Side-chain swaps in a minibinder for an Anaerostipes HAD hydrolase

The target is a HAD hydrolase (family IA, variant 1) from Anaerostipes.

Target sequence: MKIDGIIFDIDGTLWDVRDEIALALTREAHNQGHPEINFTSENLTSVFGIPPKEVADLFMSHLPPKERYKLMEDCGNHQIKLVESLNTDRTYPGVKDTIKKLAQQYPLFIVSNCPSGYVRAFMRRNKLSPWIMDYEEQGRTGLSKVENIKLVMERSRLKSPIYIGDTKGDAESAKKAGISFVWASYGFGHVDNPEYSIDDFRELHRLLEQ

Starting minibinder: NRERERQRREALRALDRIDREAEDLDEDDRDFAREQLERARRVVNMALGGDDYDEEEDRLRLRYAEMLVRRARKLL

In silico complex, binder last:
Amino acid sequence: MKIDGIIFDIDGTLWDVRDEIALALTREAHNQGHPEINFTSENLTSVFGIPPKEVADLFMSHLPPKERYKLMEDCGNHQIKLVESLNTDRTYPGVKDTIKKLAQQYPLFIVSNCPSGYVRAFMRRNKLSPWIMDYEEQGRTGLSKVENIKLVMERSRLKSPIYIGDTKGDAESAKKAGISFVWASYGFGHVDNPEYSIDDFRELHRLLEQ
Amino acid sequence: NRERERQRREALRALDRIDREAEDLDEDDRDFAREQLERARRVVNMALGGDDYDEEEDRLRLRYAEMLVRRARKLL
């Protein structure tokens, strides 16, 4: 496989923090006087990759739009703080070592539909900042995943990168960006007839040698 | 120690030579090449300039710096 870079999603691809995120979002909602708003790892799984405003529309439709979007923003900020303070390693087996090895051969990137600051928190918590050349977040740009993939490609002069993700939305975004997709089948979503798939992140380097 | 510091200075001087070669590129290519080289300098300083020594980690860092240099050299 001939590629000039690797772009990763985070949640469901590099690590699983659904329990921690659900706790953080729920605590913030309750703190702001909304005990009826409850997130669980189960209901979060169905909305990973969906823009934050749409998540707010699903969980907070009883609030006026200005209030629900502000609450969702505050929940996201609390999520980032909790993620930075984690005491345990939530990355999938071998992710950190595999990223360090891949960085020797390819420029590495992250593009995620996450709040502003989340990618930085992920990289700091896992000591991956030296190995990731560039990234984008939906929360920072306000752009679609497709647009953020293209933005990273332009800034780093990538012509044929691959995107590694776990959901149908990831596969669709890679297709619309005109790049190959590798499905992380161990993650949160399902992809029909993926061009490539891995059931273990450590196998990515073998896939790339083919 | 002294050997690590010598290696660091030698690596940084090599990067400076490539940076000077980039002067003849057009503005967009020069800026891109120099961004790769500046990142490589930071990585060299991390691998060879710190008090904490980890031979395997430093080797990976230096190989990463070499990848960055190759990206810059493609424009020369």
């Amino acid at each position: 496989m001939k590629i000039d870079g690797i772009i990763f999603d985070i949640d469901g691809t590099l690590w699983d923090v659904r329990d921690e995120i659900a706790l953080a979002l729920t605590r913030e909602a309750h703190n702001q006087g909304h005990p009826e708003i409850n997130f669980t790892s189960e209901n979060l799984t169905s909305v990973f990759g969906i823009p934050p405003k749409e998540v707010a529309d699903l969980f907070m439709s009883h609030l006026p739009p200005k209030e629900r979007y502000k609450l969702m923003e505050d929940c996201g900020n609390h999520q980032i703080k909790l993620v930075e303070s984690l005491n345990t390693d939530r990355t999938y087996p071998g992710v950190k070592d595999t990223i360090k090895k891949l960085a020797q051969q390819y420029p590495l990137f992250i593009v995620s539909n996450c709040p502003s600051g989340y990618v930085r928190a992920f990289m700091r918590r896992n000591k991956l900042s030296p190995w990731i050349m560039d990234y984008e977040e939906q929360g920072r740009t306000g752009l679609s995943k497709v647009e953020n993939i293209k933005l990273v490609m332009e800034r780093s002069r990538l012509k044929s990168p691959i995107y590694i993700g776990d959901t149908k939305g990831d596969a669709e975004s890679a297709k619309k960006a005109g790049i190959s997709f590798v499905w992380a089948s161990y993650g949160f979503g399902h992809v029909d007839n993926p061009e490539y798939s891995i059931d273990d992140f450590r196998e990515l380097h073998r896939l790339l040698e083919q | 120690n002294r050997e690590r510091e010598r290696q660091r200075r030698e690596a940084l001087r090599a990067l400076d030579r490539i940076d000077r070669e980039a002067e003849d590129l057009d503005e967009d290519d020069r800026d891109f090449a120099r961004e790769q080289l500046e990142r490589a300098r930071r990585v060299v300083n991390m691998a060879l300039g710190g008090d904490d020594y980890d031979e395997e980690e430093d080797r990976l860092r230096l190989r990463y710096a070499e990848m960055l240099v190759r990206r810059a050299r493609k424009l020369l």

The effect of each swap is inferred from predicted structures, so structures and outcomes alike are computed rather than measured.

The first round looks at D28Q, in the binder's second helix. Predicted call: essentially no change in binding. The binder's D28 hydrogen-bonds through its backbone to the target's R157, while glutamine only grazes that residue. A negative charge seems dispensable here, but with nothing gained, the starting sequence remains the working design.

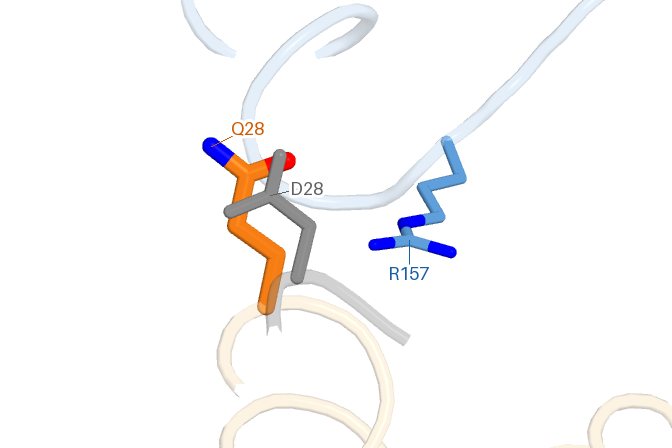
D28Q beside the target's R157, with the old side chain in gray, the new one in orange and the target in blue. Throughout, dashed lines are the polar contacts of just the one model drawn; only those that persist from model to model count as bonds in the text.

According to the structural model, R63T in the third helix sharply decreases binding. The arginine lies against the target's Q104 and hydrogen-bonds to it. Threonine may be too short to do the same, and the variant has no reliable placement on the target. R63 stays.

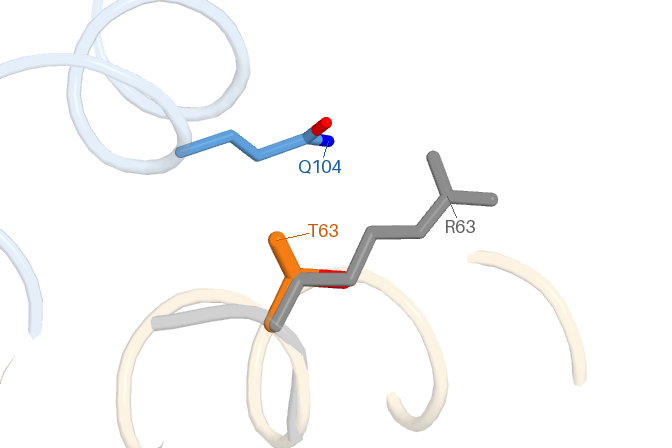
R63T with the target's Q104.

The R61E variant's predicted grip is looser than before. In the binder's third helix, R61 rests against the target's W131. With glutamate the docking is uncertain, but a shorter, negatively charged side chain is plausibly a poorer partner for an aromatic ring. The swap is dropped.

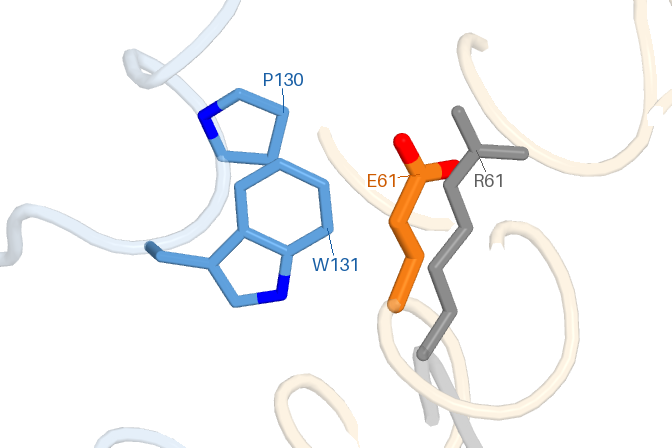
R61E near the target's P130 and W131.

Next comes R71T, and the predicted call is much weaker binding. Farther along the third helix, R71 touches the target's P107 and M133 and hydrogen-bonds to the backbone of its S156. Threonine probably cannot span those residues, though no dependable complex emerges to show it. The working design keeps R71.

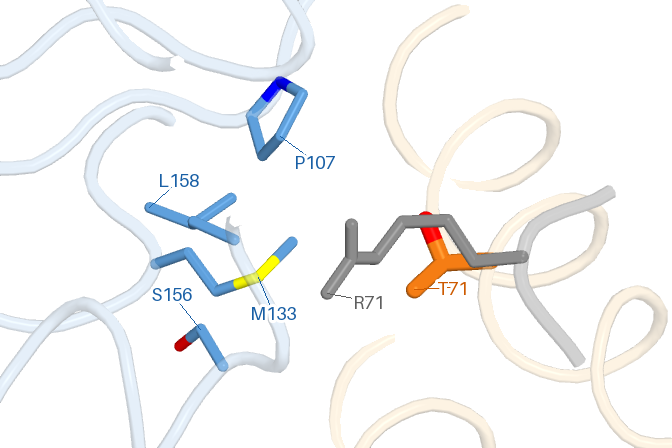
R71T among the target's P107, M133, S156 and L158.

In the model, Y64H and M67F together increase binding. Histidine keeps the tyrosine's contacts with the target's A103 and W131 and adds hydrogen bonds to the target backbone at A103 and P130. Phenylalanine covers the target's Y106 and P107, as methionine did, and extends to Q104 and Q105. The binder's L68 also gains contact with the target's M133.

A compact polar ring may suit the available backbone, while a broad nonpolar one covers more surface, but neither swap can be credited alone. Both enter the working design.

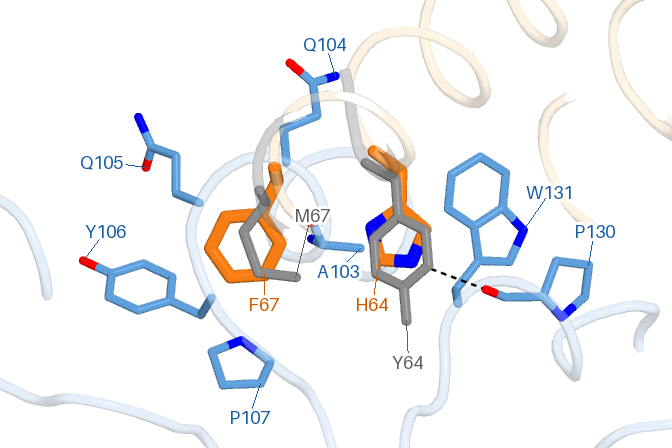
Y64H and M67F with the target's A103 through P107, P130 and W131.

With L60I and L68M, the expected grip is far looser. The binder's L60 sits against the target's Q104 and W131, and its L68 against the target's M133. Both replacements are still hydrophobic, which suggests that shape matters, but the variant's position is unresolved and either swap could be responsible. Both leucines stay.

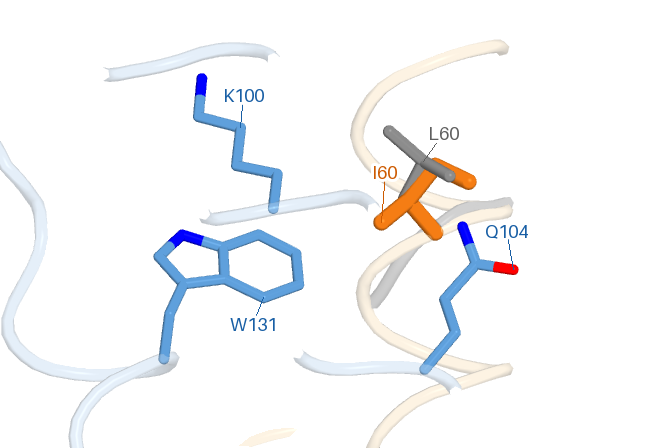
L60I laid onto the earlier design's pose, with the target's K100, Q104 and W131.

The next round tries R70M. Predicted call: greatly reduced binding. The binder's R70 only brushes the target's Q104, yet the methionine variant cannot be placed with confidence. The contacts do not explain so large a loss. R70 is retained.

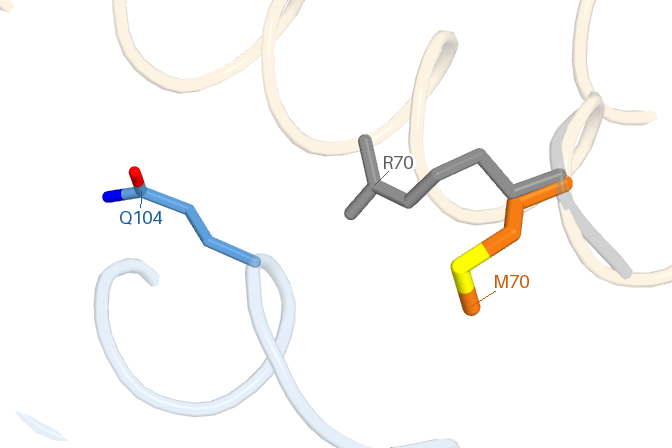
R70M beside the target's Q104.

The structural model has D28L decreasing binding steeply. The backbone hydrogen bond to the target's R157 disappears, leucine finds no lasting contact, and the binder shifts position. Since glutamine was tolerated in the starting design, this spot may need polarity more than charge. The aspartate stays.

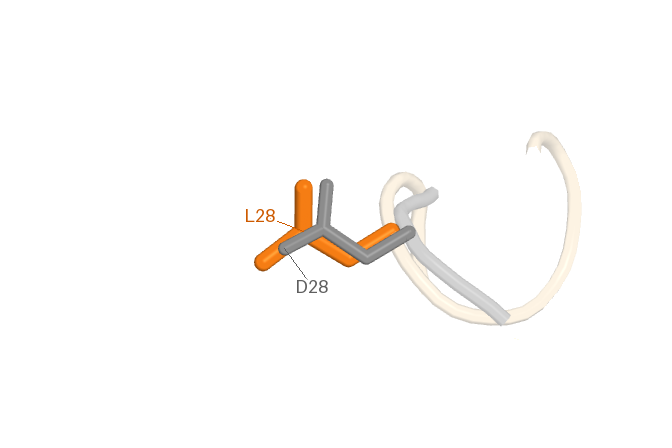
D28L with the old binder laid onto the new pose and no target residue close enough to draw.

The variant carrying R39Y and V43M has a much looser modelled grip. In the binder's second helix, R39 lies against the target's M133 and hydrogen-bonds to the target backbone at I132 and M133, while V43 just skims the target's P130. Tyrosine lacks arginine's several hydrogen-bond donors, and methionine may crowd its neighbors. With two changes and no trustworthy complex, the cause remains open, and neither is kept.

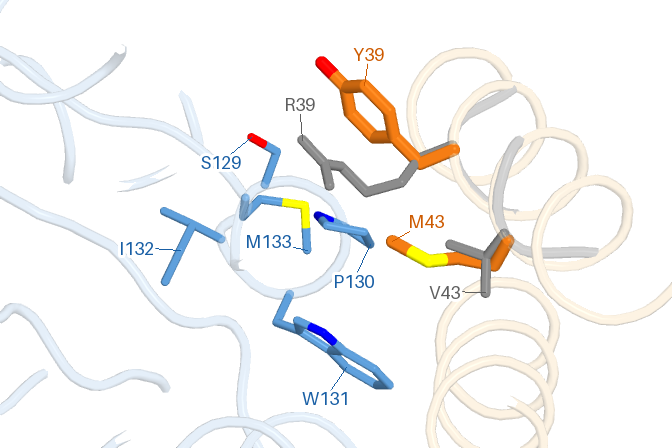
R39Y and V43M laid onto the earlier design's pose, with the target's S129 through M133.

For R63W, the predicted call is a large drop in binding. In the working design R63 still leans on the target's Q104, whereas the tryptophan variant finds no convincing fit. Small threonine and bulky tryptophan both fare badly, so arginine's mix of reach, flexibility and charge may be what counts. R63 stays again.

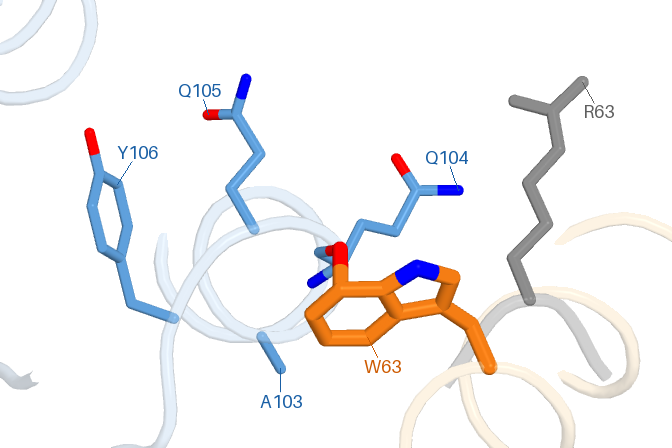
R63W with the target's A103, Q104, Q105 and Y106.

According to the model, pairing D28H with F32Y strongly decreases binding. The binder's D28 bonds through its backbone to the target's R157, and F32 lies across the target's S156 and R157. Histidine may sit poorly near that arginine, or tyrosine's hydroxyl may not fit, but the new arrangement is too uncertain to say. The pair is discarded.

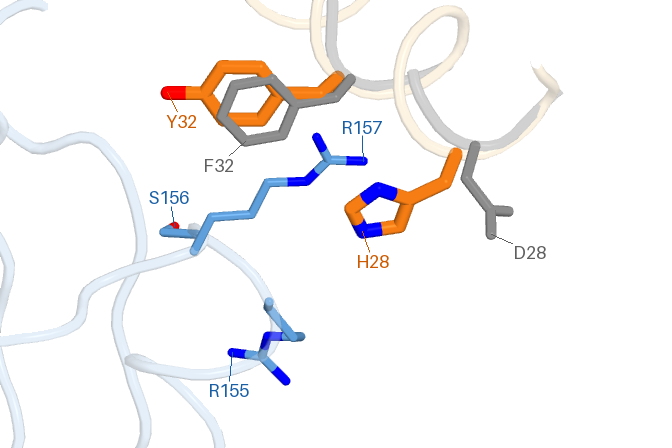
D28H and F32Y laid onto the earlier design's pose, with the target's R155, S156 and R157.

Combining F32L and L68I gives a looser predicted grip. Leucine at 32 keeps contact with the target's R157 but loses S156, and isoleucine at 68 hardly reaches the target's M133. The binder's D28 also loses its backbone bond to R157. Both replacements seem to fill their spaces less well, though their effects cannot be separated. The working design is unchanged.

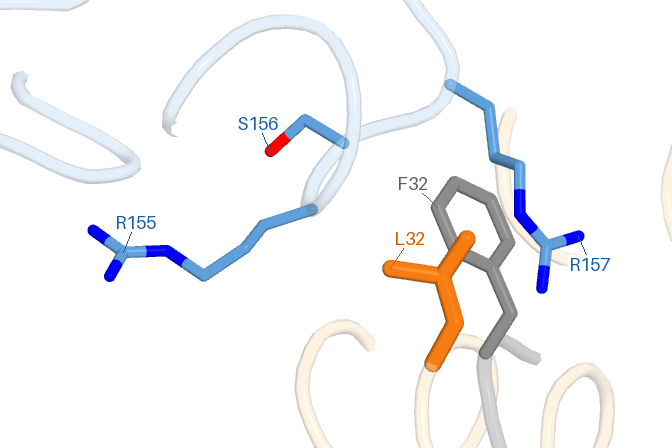
F32L beside the target's R155, S156 and R157.

On to R61L. Predicted call: greatly enhanced binding. Leucine rests on the target's W131 just as arginine did, and the binder's L60 gains a backbone hydrogen bond to the target's Q104. Together with the loss from glutamate, this suggests that the tryptophan prefers a nonpolar neighbor, which can cover the ring without pulling a charge out of water. L61 joins the working design.

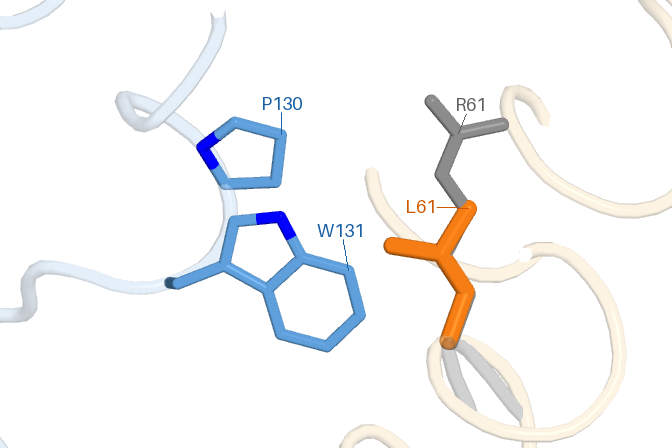
R61L near the target's P130 and W131.

The structural model says L60M with H64N decreases binding by a wide margin. Both original binder residues touch the target's W131 and bond through their backbones to its Q104. H64 also rests on the target's A103 and bonds to the backbone there and at P130. Asparagine is polar but lacks the ring, and methionine is floppier than leucine. Either could matter, as no clear binding arrangement emerges. Neither is carried forward.

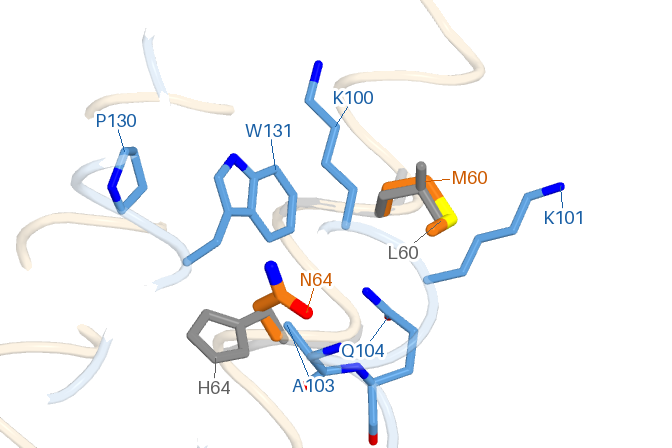
L60M and H64N laid onto the earlier design's pose, with target residues including A103, Q104, P130 and W131.

The L60Y variant's computed grip is far looser than before. Leucine fits against the target's W131 while bonding through its backbone to Q104, but with tyrosine the binder's placement becomes doubtful. The ring may be too large for this space, and a need for leucine's shape would also fit the paired swaps that included isoleucine and methionine. L60 stays.

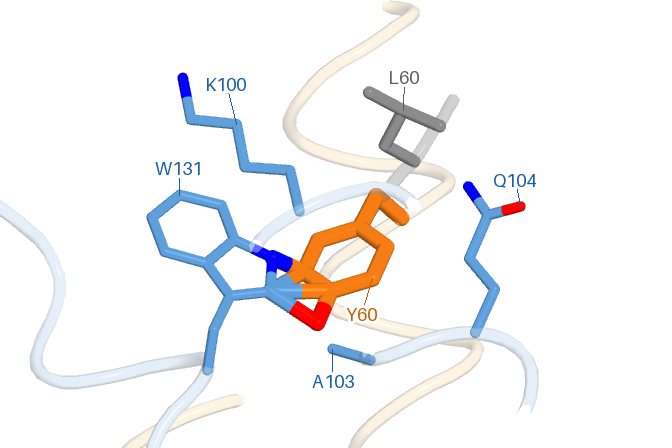
L60Y with the target's K100, A103, Q104 and W131.

This round looks at Y53F. Predicted call: binding stays about the same. The position lies in a binder loop, and neither residue makes sustained contact with the target, so removing the hydroxyl presumably changes little. The swap is not adopted.

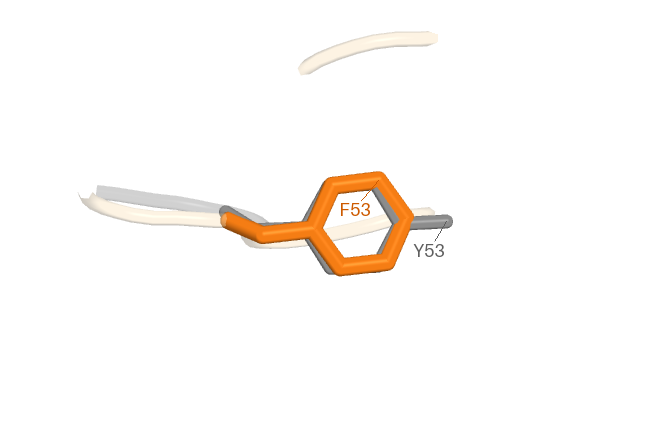
Y53F, with no target residue close enough to draw.

The best design overall carries R61L, Y64H and M67F. It is predicted to bind far better than the start, with a confidently modelled interface.

Final sequence: NRERERQRREALRALDRIDREAEDLDEDDRDFAREQLERARRVVNMALGGDDYDEEEDRLLLRHAEFLVRRARKLL

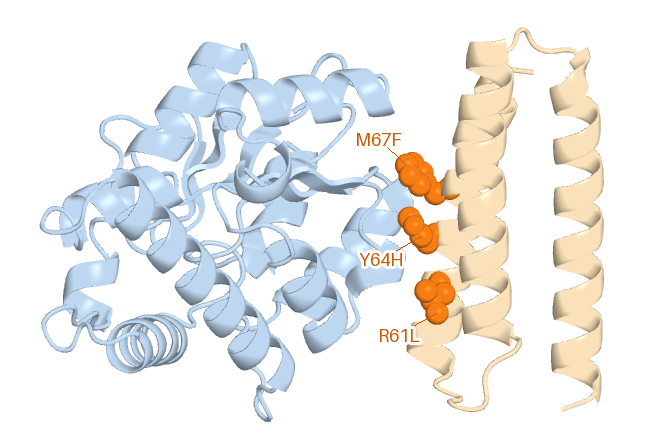
The final complex, with the target in pale blue, the binder in pale orange and the side chains changed by R61L, Y64H and M67F as orange spheres.

The predictions favor a binder whose third helix lays closely fitting, mostly nonpolar side chains along the target. That means leucines at 60 and 61 against the target's W131, and leucine at 68 against its M133. Histidine at 64 and phenylalanine at 67 are favored as a pair, the first bonding to the target backbone and the second covering the target's Q104 through P107. From the second helix, phenylalanine at 32 covers the target's S156 and R157.

Around these, the predictions favor keeping the binder's arginines: R39 for the target backbone near M133, R63 for the target's Q104, R71 for its P107, and R70 for reasons the contacts leave unclear. Binder position 28 takes aspartate or glutamine. The binder's D29 and E57 form salt bridges with the target's R157 and K100 respectively, though no swap tests them. The changes to avoid, as modelled, are a negative charge at 61, a bulky ring at 60 or 63, leucine at 28, and short side chains at 63 or 71. Even exchanges between similar hydrophobic residues deserve caution, because this surface appears to care about shape as well as greasiness.